# Mutating a minibinder against 2-C-methyl-D-erythritol 4-phosphate cytidylyltransferase

The target is 2-C-methyl-D-erythritol 4-phosphate cytidylyltransferase from Bacteroidales.

Target sequence: MTETTIYCIIVAAGTGTRFGSDLPKQFCDMNGKPVLMHTIDGLRKACRNVKIVLVLNKAHIDFWHELCAGHDFISPTEVTGGGTRWESVKNALSTITIPESGKSIIMVHDGARPVVDSQLVARIIEAARQSTGVIPVVPVSDSLRHLSPDGSSTPVDRSEFRAVQTPQAFDGKLLLDAYSLPYRHDFTDDASVMAAAGHDDITLVDGDPHNIKITLPDDIKIASLYIEK

Starting minibinder: MSEEEVREIVRRAFKRIRRIFKRIDKGDREEAEREIEEILKELEELKKKLSPGQAEYLRRMIRLFRSYAEGQFELYDLDKRRRR

This is the structural model for those sequences.
Amino acid sequence: MTETTIYCIIVAAGTGTRFGSDLPKQFCDMNGKPVLMHTIDGLRKACRNVKIVLVLNKAHIDFWHELCAGHDFISPTEVTGGGTRWESVKNALSTITIPESGKSIIMVHDGARPVVDSQLVARIIEAARQSTGVIPVVPVSDSLRHLSPDGSSTPVDRSEFRAVQTPQAFDGKLLLDAYSLPYRHDFTDDASVMAAAGHDDITLVDGDPHNIKITLPDDIKIASLYIEK
Amino acid sequence: MSEEEVREIVRRAFKRIRRIFKRIDKGDREEAEREIEEILKELEELKKKLSPGQAEYLRRMIRLFRSYAEGQFELYDLDKRRRR
Repeated sequence: MTETTIYCIIVAAGTGTRFGSDLPKQFCDMNGKPVLMHTIDGLRKACRNVKIVLVLNKAHIDFWHELCAGHDFISPTEVTGGGTRWESVKNALSTITIPESGKSIIMVHDGARPVVDSQLVARIIEAARQSTGVIPVVPVSDSLRHLSPDGSSTPVDRSEFRAVQTPQAFDGKLLLDAYSLPYRHDFTDDASVMAAAGHDDITLVDGDPHNIKITLPDDIKIASLYIEK
Repeated sequence: MSEEEVREIVRRAFKRIRRIFKRIDKGDREEAEREIEEILKELEELKKKLSPGQAEYLRRMIRLFRSYAEGQFELYDLDKRRRR
């Protein structure tokens, strides 16, 4: 039996703009090194044989290399992102060659999610051996309102909803095939691209409440508590 | 000035900036801010002497270094506010 080949595309190509900021938060220090380095290290620890493709905004590549030099950090394979998340993932996929035999799994992960728990990754990979797509989810903790176009709202049963996280994992051959479709504006995530290609059987697994996405300065402090050494 | 010379100056400047933040817990926040501004001012003065292409590169790096430093100060200030 051939081994499963595992890839992870780390998406870090967004501008990340807040009012007045030119630098996304994944490049800020957390516990003495950039958030993005924690993300990469977490994936390498959780899956020793993972083949990582890092997608960066062209405007940040020189800065990223200075961060790497300053931390003696070995960057994974780099790819320049595009104008959309879809283009960024497609650019990364173009560098991946899937073996003709054996199972291949491609994970897609947000660079701004530095808390990468090994048991979470193990759950995702195990489910992906038997599924076309895997999404980690957590319960919705706040009450939800459904908005109508006229601005009115109604309550919903939040137990019927889940908050999605990354890494999300997909069959490698099917993901490559799905990304051969022309871009559509309703491609909001990789699962929507897979569904358009006819691969809409998604398995949900338990996520990790600590696996937060860093979008605000306070999120860095919160995430640092979960990575504590 | 060659492209490699400009890149080395930028690398050394960023190394100085990172050293300031490595020891900020032991130092004076106001002194760190003055040291950061001095480094950025040195780069601004260098930018005035460069070709248009090199000046544009340096302008981008100065903006990114400033954004980096602002983020680090923000995290420092949040940490100080949370201490008892």

Every structure here is computed, and every verdict on binding comes from those predicted interfaces, not from measurement.

## Candidate 1

The starting binder, our first working design, receives Leu64Ile, Leu75Lys and Leu78Ile in helix 3. Leu64 rests on the target's Phe63, Leu75 on its Pro217 and Ile220, and Leu78 on its Pro217.

The result is a large predicted loss, with no reliable binding pose. Putting charged lysine against a nonpolar patch is a plausible cause, though either isoleucine could contribute.

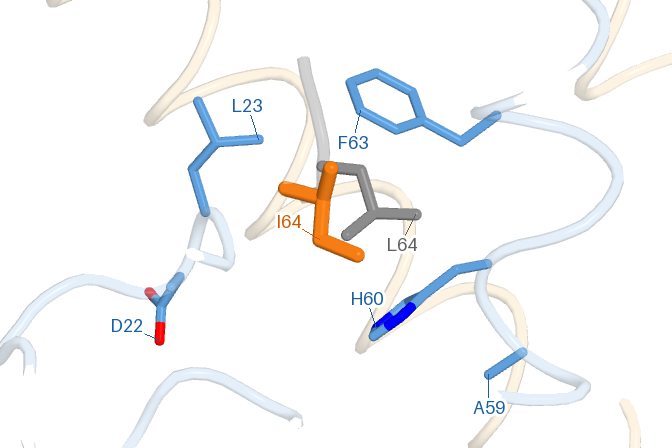
Leu64Ile near the target's Leu23 and Phe63, with the old side chain gray, the new one orange and target residues blue. Only one of the repeated predictions is pictured each time, with dashes for its possible hydrogen bonds; a bond that most other predictions lack is treated as absent in the text.

## Candidate 2

Phe65Ile, Glu74Asp and Arg82Lys also fall in helix 3. Phe65 lies against the target's Phe63, Glu74 touches its Pro217, and Arg82 forms a salt bridge with its Asp218.

Together they are predicted to diminish binding. Ile65 only grazes the target's Phe63, while Asp74 and Lys82 make no lasting contact. Each replacement is shorter, so keeping the charge or hydrophobicity may not make up for lost reach.

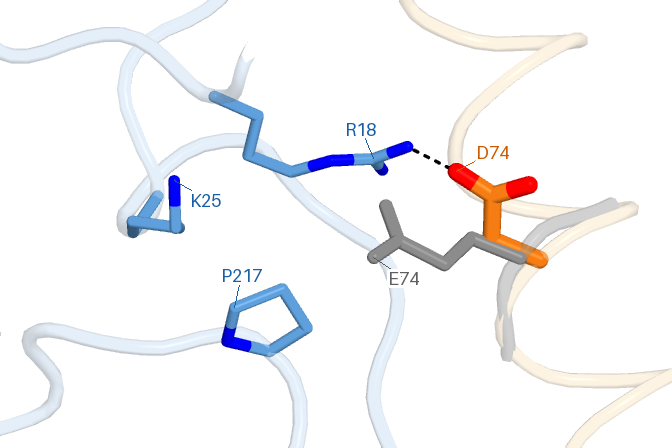
Glu74Asp beside the target's Arg18, Lys25 and Pro217.

## Candidate 3

This candidate combines Leu64Val, Phe65Met and Gln72Leu. Leu64 and Phe65 both contact the target's Phe63, while Gln72 lies against its Asp29 and hydrogen-bonds to that residue's backbone.

A large predicted loss follows, and the binder cannot be placed with confidence. Leucine's side chain cannot hydrogen-bond, and the other mutations probably loosen the packing around the target's Phe63.

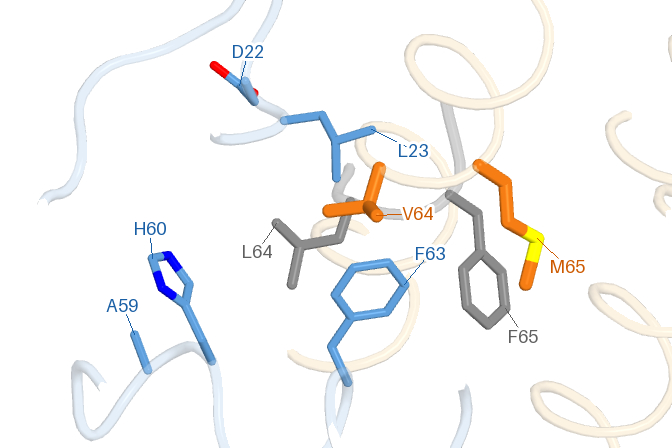
Leu64Val and Phe65Met near the target's Leu23 and Phe63.

## Candidate 4

Arg11His changes helix 1, where Arg11 rests against the target's Glu66 and forms a salt bridge with it.

This mutation is predicted to boost binding, and it enters the working design. His11 hydrogen-bonds to the same glutamate, and the binder's Ser67 now touches the target's Leu23. A compact, less flexible partner may let the binder settle more closely.

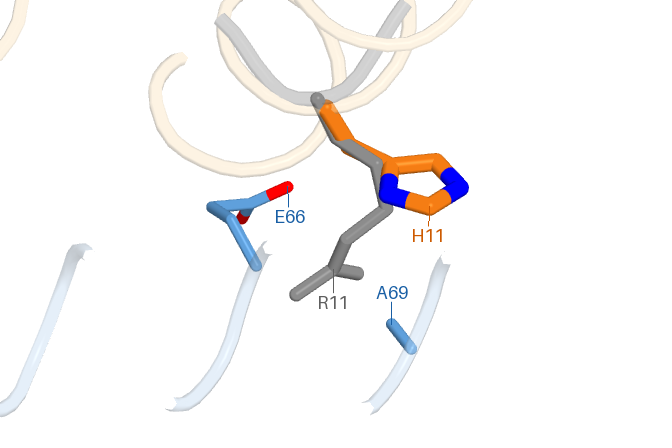
Arg11His with the target's Glu66 and Ala69.

## Candidate 5

Lys22Arg in helix 1 is paired with Lys80Gln in helix 3. Neither lysine has a persistent contact with the target.

The pair brings a predicted gain, so both are carried forward. The new residues make no persistent contact either, leaving the improvement unexplained by the interface.

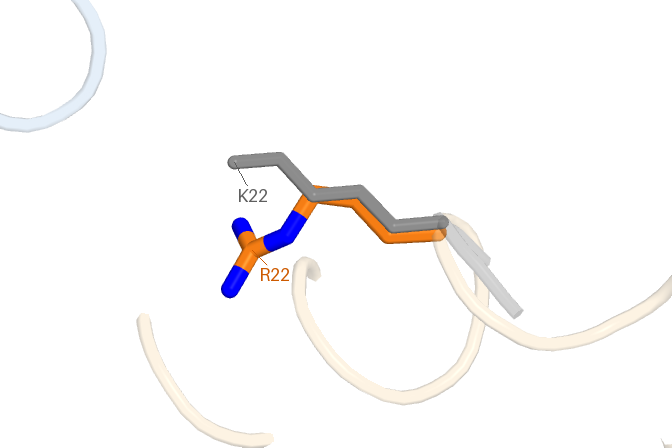
Lys22Arg, with no target residue close enough to be drawn.

## Candidate 6

Phe14Met replaces a helix 1 ring that sits against the target's Phe63, Glu66 and Leu67.

Predicted binding is essentially unchanged, and the working design keeps Phe14. Met14 retains only the contact with the target's Phe63, and the binder's Arg7 loses its salt bridge to the target's Asp62. New contacts may compensate: the binder's Val10 reaches the target's Glu66, and its Arg18 hydrogen-bonds to the target's His71.

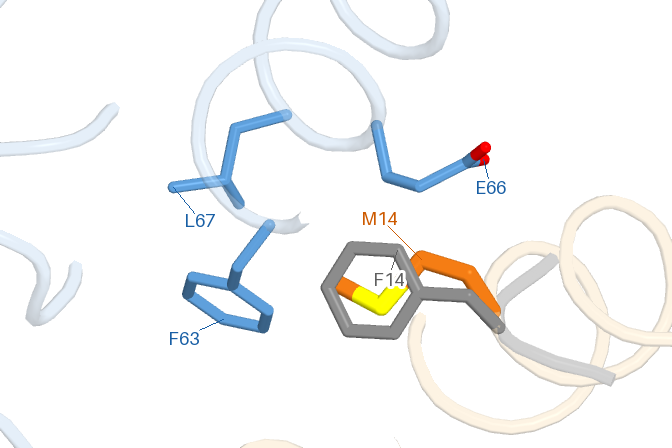
Phe14Met among the target's Phe63, Glu66 and Leu67.

## Candidate 7

Tyr68Val and Gln72Asp lie a turn apart in helix 3. Tyr68 contacts the target's Leu23, Asp29 and Phe63, and both it and Gln72 hydrogen-bond to that aspartate.

The mutations are predicted to diminish binding sharply, and no dependable pose emerges. Valine lacks tyrosine's ring and hydroxyl, while Asp72 would likely repel the target's Asp29.

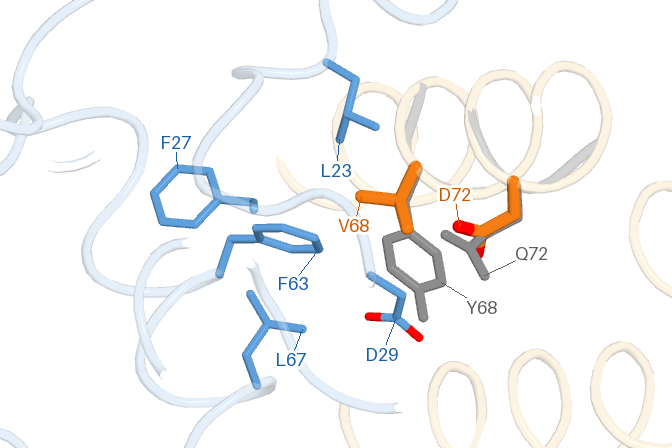
Tyr68Val and Gln72Asp near the target's Leu23, Asp29 and Phe63, with the variant laid onto the earlier design's pose.

## Candidate 8

Next come Tyr68His, Leu75Pro and Arg82Glu. Tyr68 spans the target's Leu23, Asp29 and Phe63, Leu75 covers its Pro217 and Ile220, and Arg82 by now only brushes its Lys221.

The predicted loss is large. The binder shifts, His68 touches only the target's Phe63, and Pro75 and Glu82 hold no stable contacts. The binder's Met61 packing and Gln72 hydrogen bond also disappear. Proline may distort helix 3, and histidine may be too short to replace tyrosine.

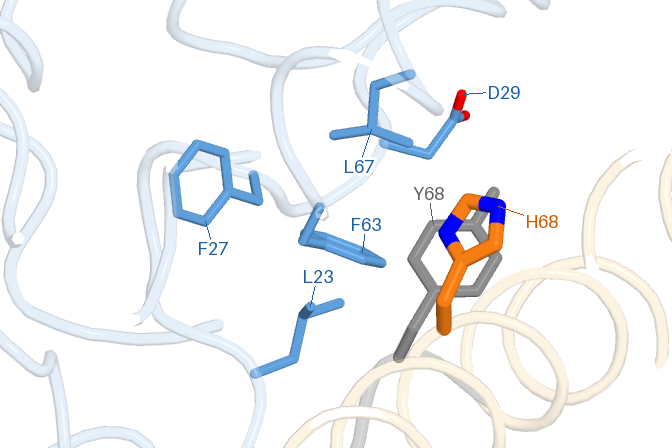
Tyr68His near the target's Leu23, Asp29 and Phe63.

## Candidate 9

Arg18Glu alters helix 1 and Met61Ile alters helix 3. Arg18 lies on the target's Gly70 and hydrogen-bonds to its backbone, while Met61 contacts the target's Asp62 and Phe63.

Here the predicted loss is severe, with no trustworthy pose. Glutamate cannot donate arginine's hydrogen bond, and branched isoleucine may fit poorly where flexible methionine lay. Either could be responsible.

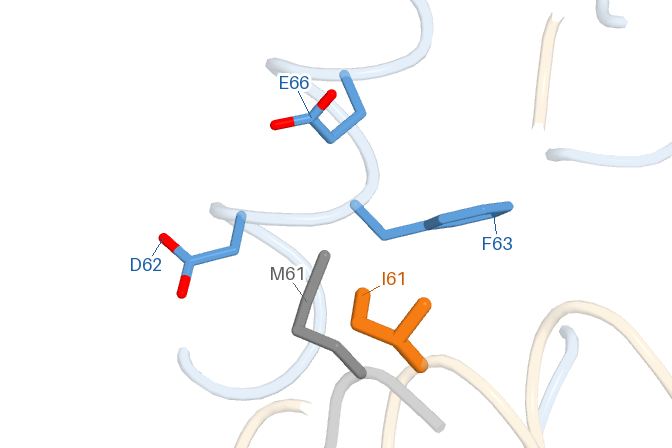
Met61Ile beside the target's Asp62, Phe63 and Glu66.

## Candidate 10

Arg60His replaces a helix 3 arginine that forms a salt bridge with the target's Asp62.

The mutation is predicted to diminish binding. His60 instead rests on the target's Ala59 and hydrogen-bonds to its backbone, while the binder's Leu78 loses contact with the target's Asp218. In this setting, the new contacts apparently do not repay those given up.

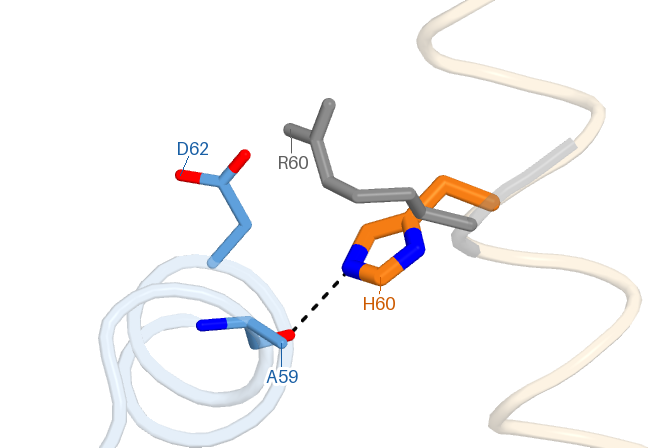
Arg60His with the target's Ala59 and Asp62.

## Candidate 11

His11Ser is combined with Glu74Ala. His11 both packs against and hydrogen-bonds to the target's Glu66, and Glu74 touches the target's Pro217.

The outcome is a predicted loss. Ser11 preserves the hydrogen bond but not the packing, and Ala74 loses steady contact. As with Asp74 earlier, smaller side chains may leave too little surface engaged.

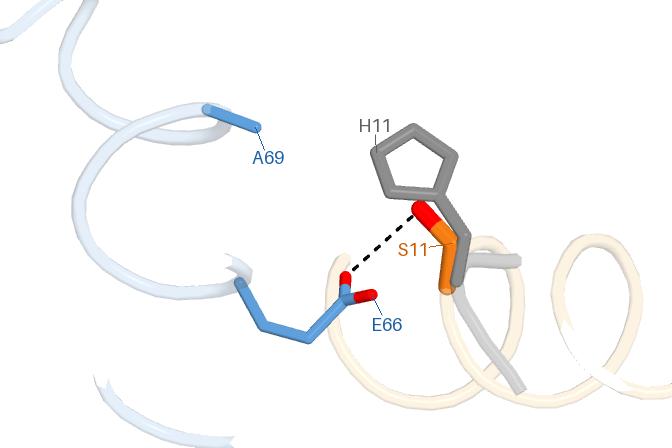
His11Ser near the target's Glu66 and Ala69.

## Candidate 12

Helix 3 receives Arg60Lys, Tyr68Leu and Leu75Tyr. Arg60 pairs with the target's Asp62, Tyr68 hydrogen-bonds to its Asp29 and contacts its Leu23 and Phe63, and Leu75 meets its Pro217 and Ile220.

This set is predicted to diminish binding greatly, leaving the pose uncertain. Lysine keeps the charge, so likelier causes are the missing hydroxyl and ring at 68 or crowding by tyrosine at 75.

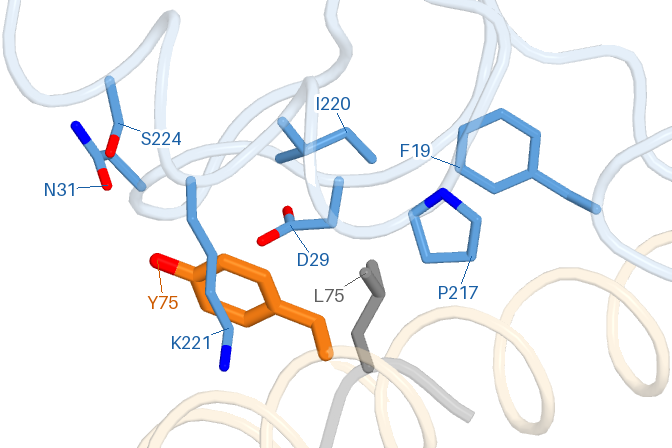
Leu75Tyr near the target's Pro217, Ile220 and Lys221.

## Candidate 13

The mutations are Ser67Thr, Gln72Met and Leu78Ile. Ser67 touches the target's Leu23, Gln72 hydrogen-bonds to the backbone of its Asp29, and Leu78 rests on its Pro217 and Asp218.

They produce a large predicted loss. Thr67 adds contact with the target's Asp22, but Met72 only packs against the target's Asp29, and Ile78 scarcely reaches its Asp218. The binder also loses the Tyr68 hydrogen bond and the Arg7 and Arg63 salt bridges, suggesting that helix 3 sits less well.

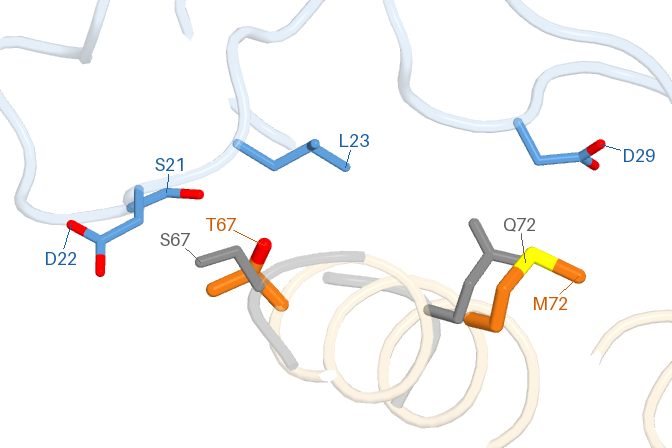
Ser67Thr and Gln72Met with the target's Asp22, Leu23 and Asp29.

## Candidate 14

Arg18Lys accompanies Glu70Gln in helix 3. Arg18 hydrogen-bonds to the backbone of the target's Gly70, whereas Glu70 only skims the target's Ser21.

A predicted loss results. Lys18 trades the target's Gly70 for a salt bridge with its Asp29 and a hydrogen bond to its His71, and Gln70 has no lasting contact. These changes do not clearly explain the loss, but they show that a new salt bridge need not improve a design.

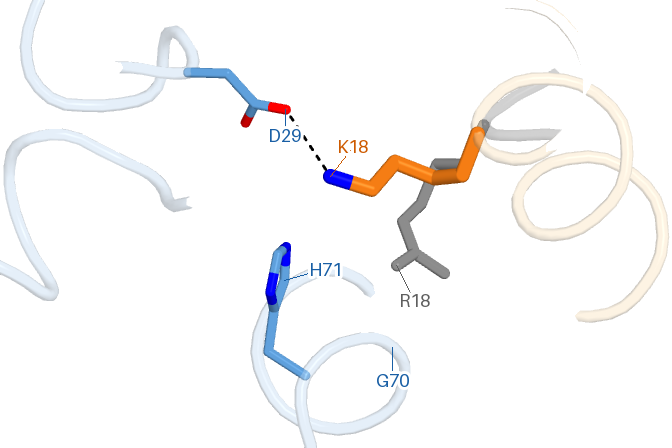
Arg18Lys near the target's Asp29, Gly70 and His71.

## Candidate 15

Ser67Thr is now paired with Leu78Phe. Ser67 lies against the target's Leu23, and Leu78 against its Pro217 and Asp218.

The pair is predicted to diminish binding substantially. Thr67 keeps its contact, but Phe78 moves to the target's Lys221. The binder's Tyr68 and Gln72 lose their hydrogen bonds to the target's Asp29, and its Leu75 leaves the target's Pro217. Either larger side chain might displace helix 3.

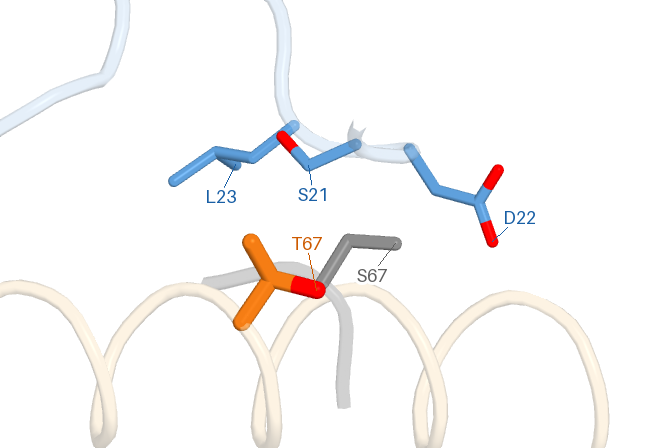
Ser67Thr beside the target's Ser21, Asp22 and Leu23.

## Candidate 16

This candidate carries Arg18Lys, Tyr57His in helix 3, and Leu78Glu. Arg18 contacts the target's Gly70, Tyr57 its Asp62, and Leu78 its Pro217 and Asp218.

The predicted loss is again large. Lys18 and His57 hydrogen-bond to the target's His71 and Asp62, respectively, but Glu78 only grazes its Lys221. The binder's Tyr68, Gln72 and Leu75 lose the same interactions as in candidate 15. Both candidates replace Leu78, which hints that its fit on the target's Pro217 helps seat the helix.

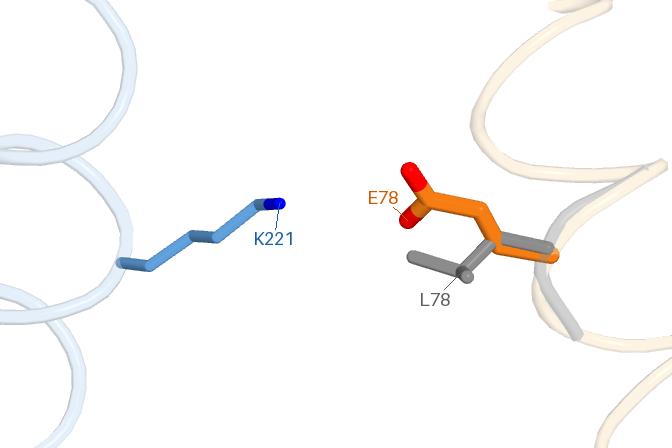
Leu78Glu near the target's Lys221, with the old binder laid onto the new pose.

## Candidate 17

Arg60His, Ile62Thr and Gly71Met all lie in helix 3. Arg60 forms a salt bridge with the target's Asp62, while Ile62 and Gly71 have no stable target contacts.

The combination is predicted to boost binding and becomes the working design. His60 again engages the target's Ala59, Thr62 makes no lasting contact, and Met71 packs against the target's Leu23, Lys25 and Cys28. The binder's Leu64 gains the target's Asp22 and Leu23, and Leu75 gains its Cys28, although Tyr68 leaves its Leu23 and the binder's Arg7 salt bridge is lost. Since Arg60His alone was unfavorable, methionine filling vacant space is an attractive explanation, but no candidate separates it from Ile62Thr.

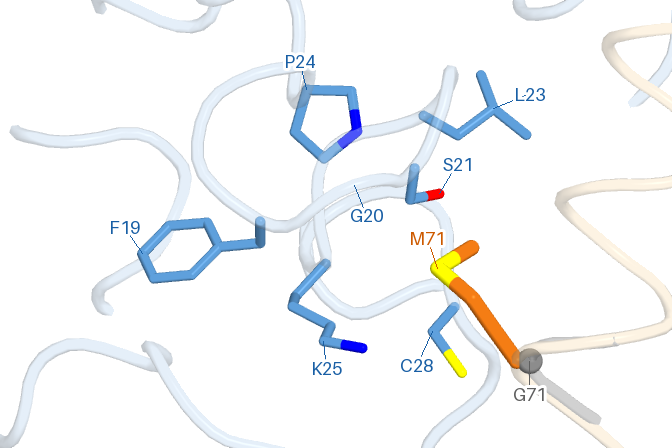
Gly71Met among the target's Leu23, Lys25 and Cys28.

## The resulting design

Candidate 17 is the best overall, with a confidently modelled interface and a large predicted gain over the start. It carries Arg11His, Lys22Arg, Arg60His, Ile62Thr, Gly71Met and Lys80Gln.

Final sequence: MSEEEVREIVHRAFKRIRRIFRRIDKGDREEAEREIEEILKELEELKKKLSPGQAEYLRHMTRLFRSYAEMQFELYDLDQRRRR

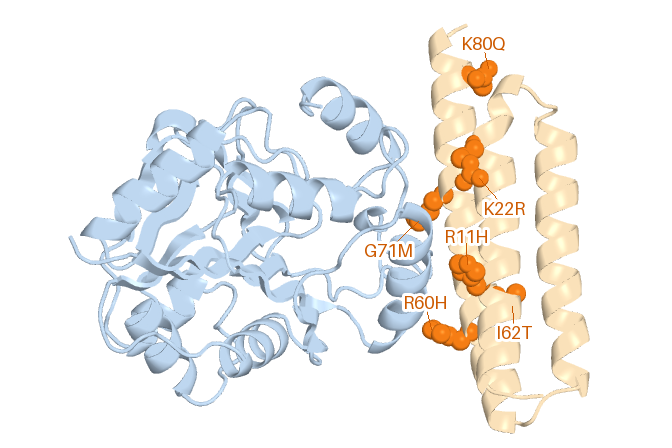
The final complex, with the target pale blue, the binder pale orange and side chains that differ from the start as orange spheres.

## What this target wants

The predictions favor hydrophobic packing along helix 3. The binder's Met61, Leu64, Phe65 and Tyr68 gather around the target's Phe63, joined by Phe14 from helix 1, where methionine is also tolerated. Leucines at binder positions 75 and 78 suit the target's Pro217, and a long nonpolar side chain at 71 appears to suit its Leu23 and Cys28.

The favored polar anchors are the binder's Tyr68 and Gln72, both hydrogen-bonding to the target's Asp29. At the edges, the models prefer histidine at binder position 11 for the target's Glu66 and retain Arg18 against its Gly70. The binder's Arg63, Glu74, Asp79 and Arg82 pair with the target's Asp22, Lys25, Lys221 and Asp218, respectively.

The predictions discourage shortening contact residues, putting charge or proline at binder positions 75 and 78, and giving up the hydrogen bonds to the target's Asp29. Every candidate replacing Leu64, Tyr68, Gln72, Leu75 or Leu78 shows a large predicted loss, though each carries several mutations, so the cost of any one remains uncertain.